# Swaps in a minibinder against an AMMECR1 domain-containing protein

The target is an AMMECR1 domain-containing protein from Candidatus Lambdaproteobacteria.

Target sequence: MGPSYYSDEQKKALLLLARKELEEKLLGKKYNQKAFSDPAFLAPRGCFVTLYKAGELRGCIGQLESDEPLGRLVPVLAVESALQDRRFAPVQGDELGQIVIEISVLTPPQAMGPGTIDQLLERLRPLVDGVILEAQGRRATFLPQVWEQLSSKKEFISSLCRKAALPADYWREGAMQLYTYQAHHFKEET

Starting binder: RRFIDYQPILNVTVTVRPDGSIFVKPDNSDKEFEVSPEDENEDPFIFIENGKPVTFLELLKRR

The two are predicted to dock like this:
């Protein structure tokens, strides 16, 4: 995948859509959602909405895959990130002026092709690839930014196994399916 | 399929209360929350405790 799926104007529109929905939900400021009807937003895409306050995470919820148009998913995720991330207290309306919104749009996950586990690990690209693991009826993912915290490929895949409630070394010989995807991030200007 | 995941990974302090309940407090939050089996139907949390990753399910084992 080359440059972002969206133009700078489309990115600004999606960010404004998220912000307007938060303003409506938290402050009662209505907006015209039809103003965000660019045909590009009809495409279903996995998406995360991330909220920052003073440079720190304030909330983040998303979906890796969706059957809903991106333009309908973004406002839902914005509100969920503000109000339903259990790690944080709900965002208050008087906080919105201090919140910076980031949207991450995901490419559709693609199964990794055949190969030994060593060949599959060699193909993983730190900071570029998000990874989904499916095995034994279990499933887990790490977004591409997780590589900043788990920079070794072996530690990354071992931690992903553990996240899926599998043994840390399951990836060495266990039957599994791996998928990769990429994320394109854009953030409100500060 | 629908994955809901809480990203990025947070640095936390973990407390096991006398009744066996487990609470997690992110370092950048004033709020702690209880680790609960209710999260079994979603992509589980992973956290960083004392510089090491710890999973949601591993935390439940401390009860």

The structures and binding effects described here, however plausible, were computed rather than measured.

## Trial 1: Asp5Ile/Gln7Pro/Leu57Phe

The Asp5Ile/Gln7Pro/Leu57Phe variant was predicted to bind better than the start. Binder Asp5 had touched target Phe48 and Thr141 and formed a salt bridge with Lys163. Ile5 instead lay along target Gly62, Gln63 and Leu64, making a backbone hydrogen bond with Gly62. Pro7 kept glutamine's contacts with target Phe48 and Leu143, adding Cys60 and a backbone hydrogen bond to Arg87. In the binder's helix, Phe57 met target Ala165 as leucine had.

Nonpolar side chains may suit this greasy patch, though no swap was tested alone. The variant became the template for further swaps.

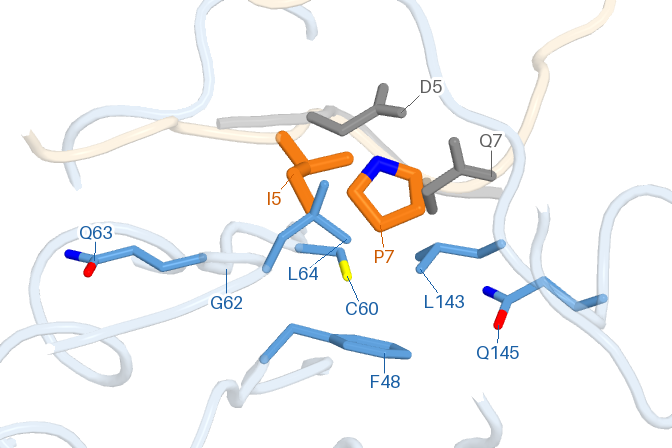
Gln7Pro and Asp5Ile near target Phe48, Cys60, Gly62 and Leu143, with old side chains gray, new ones orange and target residues blue. Only one of the repeated predictions is pictured each time, with dashes for its possible hydrogen bonds; the description keeps to bonds found in a majority of the models.

## Trial 2: Pro8Ala/Lys31Tyr/Ile46Thr/Pro53Ile

Built from the template, this variant was the stronger predicted binder. Tyr31, in a binder loop, kept lysine's contacts with target Phe88 and Ala89 and added Arg87, plausibly because a flat ring suits both aromatic and arginine neighbors. On the binder's strands, Ile53 retained a backbone hydrogen bond to target Arg162 and reached Leu150, while the smaller Thr46 only grazed Phe142 and Lys163. Ala8 preserved proline's contacts. All four swaps were carried forward.

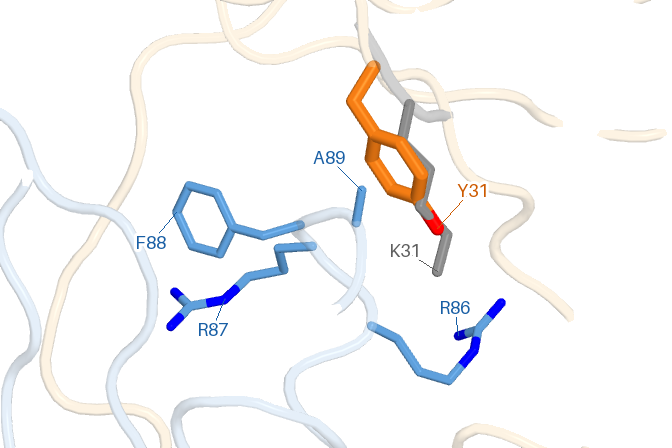
Lys31Tyr beside target Arg86, Arg87, Phe88 and Ala89.

## Trial 3: Tyr6Leu/Tyr31Leu/Pro44Leu

Versus the template, Tyr6Leu/Tyr31Leu/Pro44Leu was predicted to bind far worse. Leu6 traded target Ile61 and Arg87 for Cys60, and Leu31 held only Phe88. Leu44 gained target Phe48, Thr141 and a backbone hydrogen bond to Lys163, but binder Arg2 and Phe3 lost their hydrogen bonds. Leucine may be too short to replace the tyrosine rings. The template stayed.

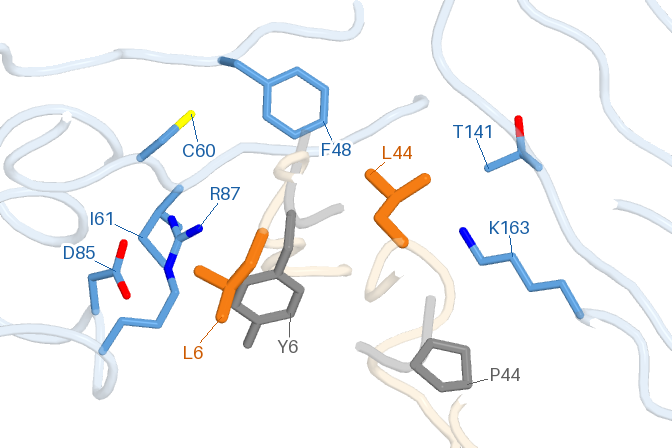
Tyr6Leu and Pro44Leu with target Phe48, Cys60, Ile61, Arg87 and Lys163.

## Trial 4: Tyr6Phe/Pro7Tyr/Thr55Ser

This variant probably bound far worse, by the prediction, and was dropped. Phe6 kept tyrosine's contacts and added target Asp85. Tyr7 lost target Phe48 while gaining Leu57, and Ser55 largely let go of Arg162 and Lys163. Binder Arg2 and Phe3 again lost hydrogen bonds. Proline restricts the backbone, so replacing it may have unsettled the N-terminal loop.

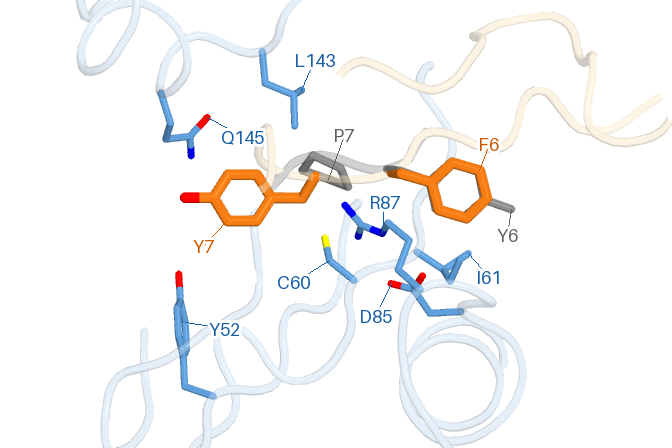
Pro7Tyr and Tyr6Phe with target Cys60, Ile61, Asp85, Arg87 and Leu143.

## Trial 5: Arg2Met/Phe3Leu/Phe45Tyr/Glu58His

Made from the template, this variant was by far the weaker predicted binder and was discarded. It had no reliable placement, so only the old contacts offer clues. Binder Arg2 had bonded with target Gln63 and Glu80, Phe3 had rested against Leu64 and Arg139, Phe45 against Arg87, and Glu58 had paired with Arg162. Removing charges that formed salt bridges at both ends of the binder may have been costly.

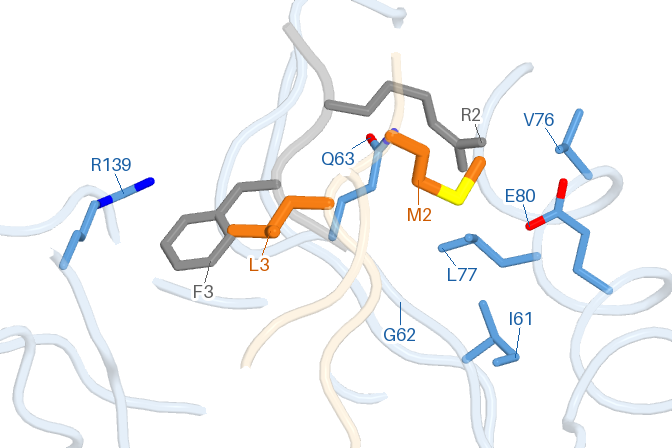
Arg2Met and Phe3Leu near target Gln63, Glu80 and Arg139.

## Trial 6: Asn50Lys

Versus the template, Asn50Lys was predicted to bind about equally well. Neither side chain at this binder loop position made lasting contact with the target, which probably explains why the added charge mattered little. The template kept Asn50.

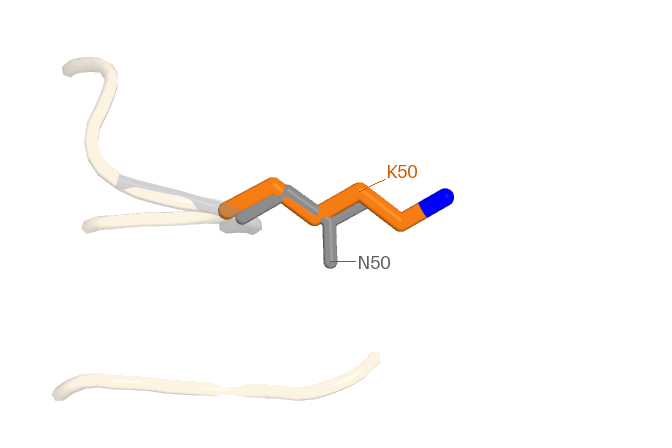
Asn50Lys, with no target residue close enough to be drawn.

## Trial 7: Phe3His/Tyr6Glu/Pro7Ser/Tyr31Arg

This variant was expected to bind far worse and was set aside. The binder shifted, and His3 and Arg31 lost the steady contacts their predecessors had made. Glu6 left target Ile61 and Arg87 to pair with Lys163, while Ser7 exchanged its nonpolar neighbors for a hydrogen bond to Arg87. The new polar links apparently could not replace the close fit of the rings.

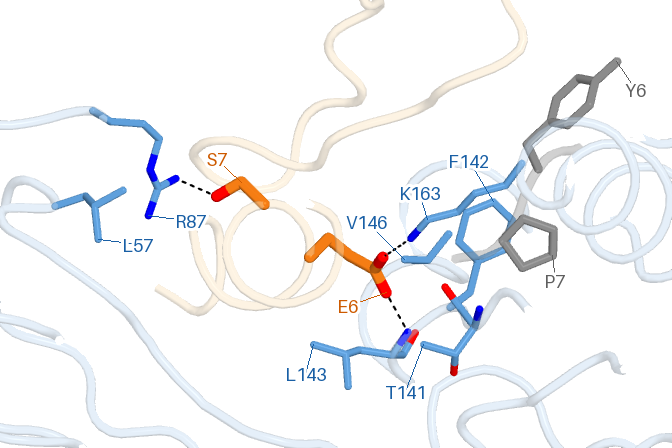
Tyr6Glu and Pro7Ser near target Arg87, Leu143 and Lys163, with the old binder laid onto the new pose.

## Trial 8: Pro7Tyr/Glu42Lys/Phe57Glu

Built from the template, this variant was much the weaker predicted binder and was not kept. Tyr7 gained a backbone hydrogen bond to target Gln145 but lost Phe48, and binder Phe3 lost its backbone bond to target Leu64. Lys42 lacked even glutamate's faint contact with target Arg139. Glu57 scarcely reached target Ala165, whose methyl group offers a charge no partner.

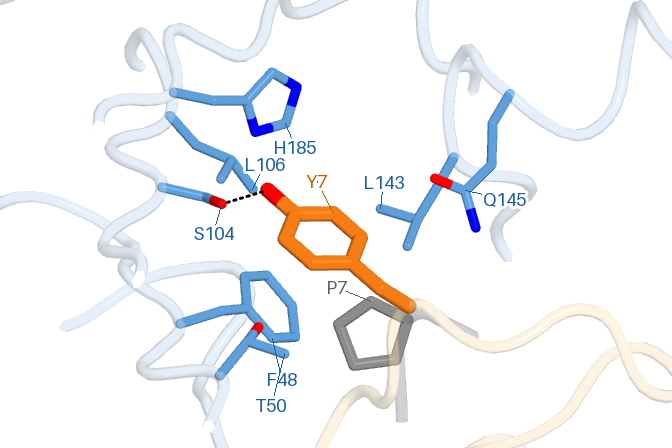
Pro7Tyr with target Phe48, Leu143 and Gln145.

## Trial 9: Ala8Leu/Glu42Phe/Asp43Glu/Phe47Leu

Versus the template, this variant was computed to bind far worse, in a shifted pose, and was dropped. Leu8 lost alanine's contact with target Leu57 and its backbone bond to Arg87, perhaps through crowding. Glu43 touched target Thr141 and made a backbone bond to Lys163, but lacked aspartate's salt bridge to that lysine. Phe42 and Leu47 lost already faint contacts.

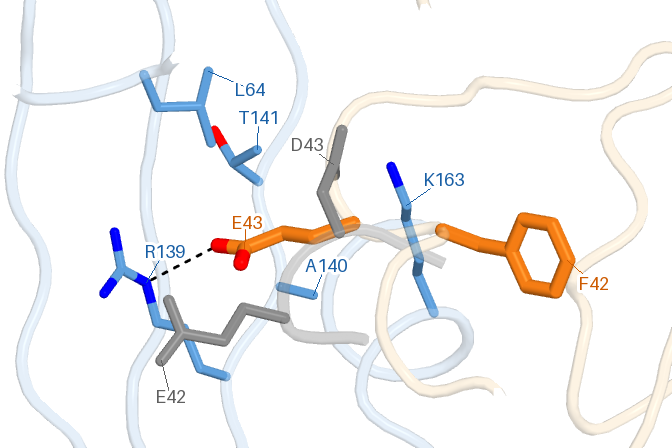
Asp43Glu and Glu42Phe near target Arg139, Thr141 and Lys163.

## Trial 10: Phe3Tyr/Glu42Gln/Glu58Phe

This variant was predicted to bind far worse, and the template stood. No trustworthy complex emerged. Tyr3 added a hydroxyl to the ring that had met target Leu64 and Arg139, Gln42 neutralized a charge near Arg139, and Phe58 could not form glutamate's salt bridge with Arg162. Any of these might have contributed.

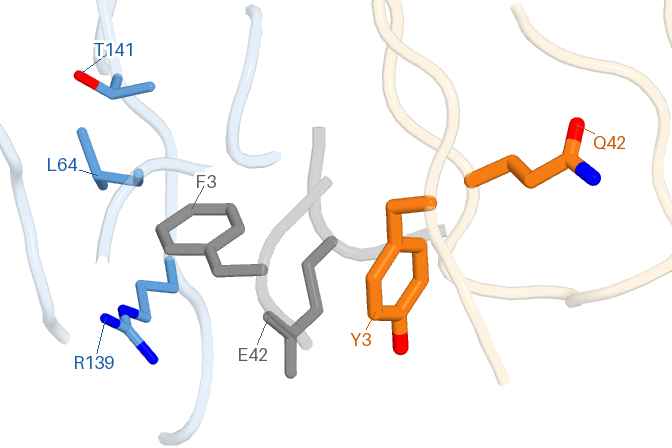
Phe3Tyr and Glu42Gln near target Leu64, Arg139 and Thr141, with the variant laid onto the earlier design's pose.

## Trial 11: Phe56Ala

Made from the template, Phe56Ala was the stronger predicted binder. Neither residue at this position in the binder's helix touched the target consistently, so direct contacts do not explain the gain. Elsewhere, binder Glu38 paired with target Arg138, Phe33 met Arg86 and Pro7 made its backbone bond to Arg87, while Ile5 and Tyr6 lost some contacts. Removing the ring may have let the binder settle differently. This became the template.

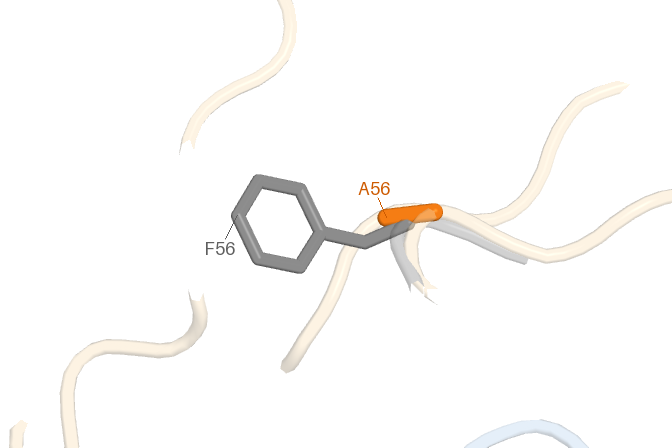
Phe56Ala, with no target residue near enough to appear.

## Trial 12: Ile5Met/Phe57Pro/Glu58Gln

Versus the new template, this variant was predicted to bind far worse and was discarded. Met5 kept the bond to target Gly62 and added Gln63, Leu64 and Leu143. However, Pro57 lost target Ala165, and neutral Gln58 only brushed Arg162. Proline can also disrupt a helix, so damage there may have outweighed the wider contact at position 5.

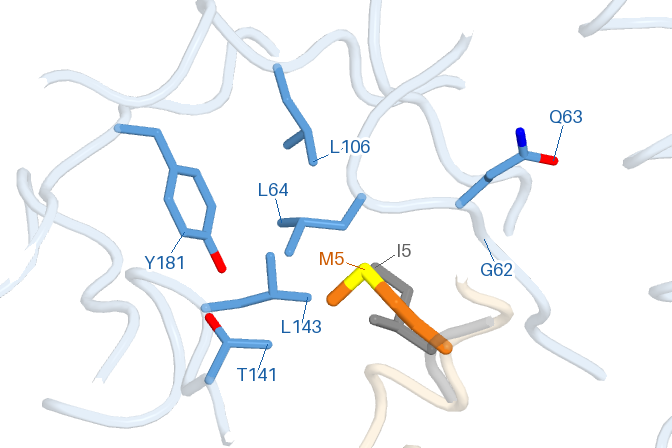
Ile5Met with target Gly62, Gln63, Leu64 and Leu143.

## Trial 13: Asn28Asp/Ser29Asp/Glu58Leu

This variant probably bound far worse, with no dependable pose predicted, and was not kept. Binder Asn28 had hydrogen-bonded to target Glu56, which an aspartate might repel. Ser29 had only skimmed target Arg87. Leu58 removed the charge that paired with target Arg162, a loss shared by every variant that could not be placed, though never tested alone.

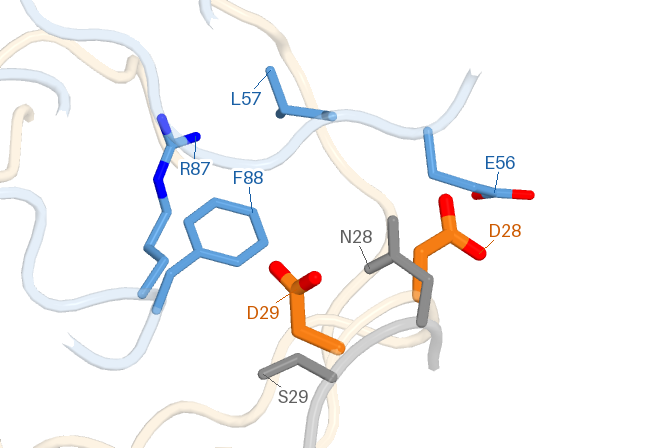
Asn28Asp and Ser29Asp near target Glu56 and Arg87, with the variant laid onto the earlier design's pose.

## Trial 14: Pro7Tyr/Leu10Phe/Pro26Tyr/Ile53Leu

Built from the template, this variant was by far the weaker predicted binder and was dropped. Tyr7 lost proline's seat against target Phe48, Cys60 and Ile61, and binder Arg2 and Phe3 lost hydrogen bonds. Phe10 traded target Arg87 for Leu57, Tyr26 settled against Arg87 and Phe88, and Leu53 gained Leu150. These additions apparently could not offset the loosened N-terminal loop.

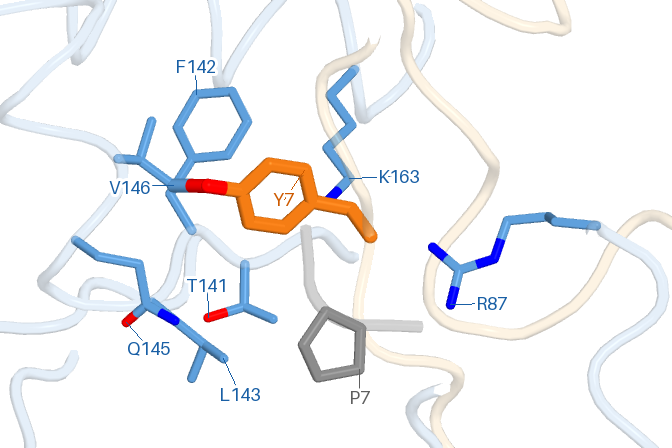
Pro7Tyr with target Arg87, Leu143 and Gln145.

## Trial 15: Ile5Asp/Pro7Tyr/Tyr31Glu/Pro44Gly

Versus the template, this variant was expected to bind far worse and was set aside. In a shifted pose, Asp5 left target Gly62 to pair with Arg87, and Tyr7 moved to Tyr52. Glu31 lost target Arg86 and Arg87 despite its complementary charge, hinting that shape matters there. Gly44 lost target Ala140 and hardly reached Lys163.

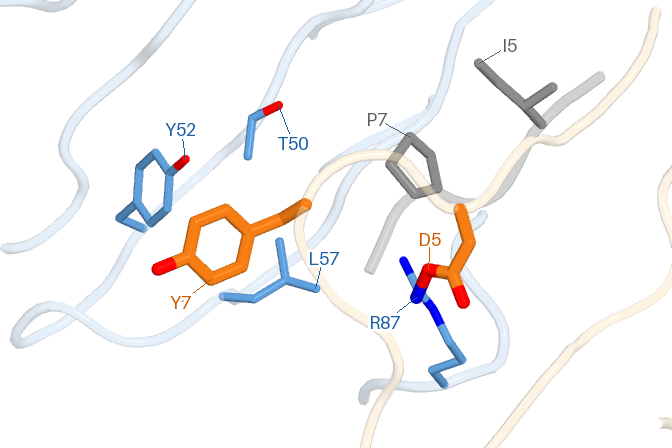
Pro7Tyr and Ile5Asp near target Tyr52 and Arg87, with the old binder laid onto the new pose.

## Trial 16: Leu10Glu/Glu42Arg/Thr46Ile

This variant was predicted to bind far worse, leaving the template unchanged. Glu10 lost target Arg87 and put a charge beside nonpolar Leu57 and Phe88. Binder Glu42 had by now formed a salt bridge with target Arg86, which Arg42 could not make. Ile46 regained target Phe142, but the two unfavorable charges plausibly mattered more.

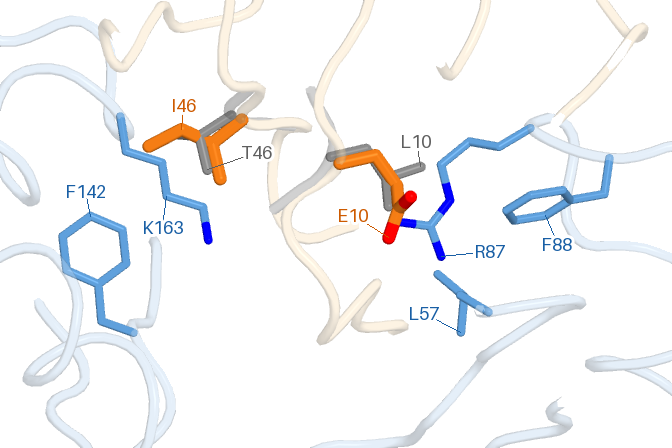
Leu10Glu and Thr46Ile with target Leu57, Arg87, Phe88, Phe142 and Lys163.

## The final design

The best design came from trial 11 and carried Asp5Ile/Gln7Pro/Pro8Ala/Lys31Tyr/Ile46Thr/Pro53Ile/Phe56Ala/Leu57Phe. It was predicted to bind far better than the start, with a confidently modelled interface.

Final binder: RRFIIYPAILNVTVTVRPDGSIFVKPDNSDYEFEVSPEDENEDPFTFIENGKIVTAFELLKRR

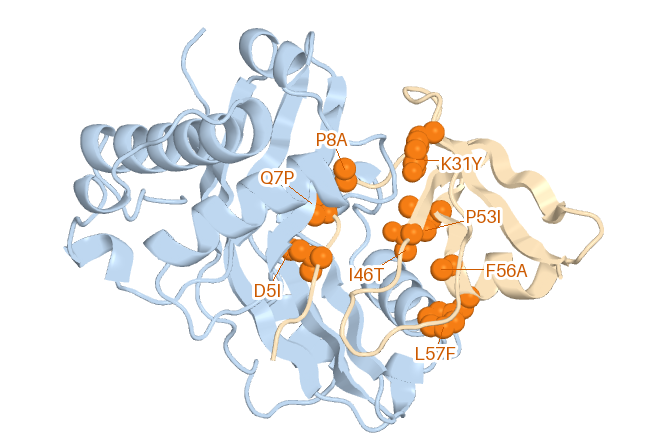
The final complex, with the target pale blue, the binder pale orange and side chains that differ from the start as orange spheres.

## What this target wants

The predictions favor a binder whose N-terminal loop lies closely along the target. Binder Phe3 and Ile5 made backbone bonds to target Leu64 and Gly62, Tyr6 covered Ile61, and compact Pro7 fitted against Phe48, Cys60, Ile61 and Leu143. Small Ala8 bonded through its backbone to target Arg87. Around the target loop from Arg86 to Ala89, the favored binder side chains were aromatic or nonpolar: Leu10, Tyr31, Phe33 and Phe45.

The favored charges complemented the target's. Binder Arg2 paired with target Glu80, while binder Glu38, Glu42, Asp43 and Glu58 paired with target Arg138, Arg86, Lys163 and Arg162, respectively. In the binder's helix, alanine was preferred to phenylalanine at 56, with a nonpolar residue at 57 facing target Ala165.

The predictions argue against tyrosine at binder position 7, removing the rings at 3, 6 or 31, putting a charge at 10, and losing the acids at 42 or 58. Those swaps always came with others, so the individual warnings remain inferences.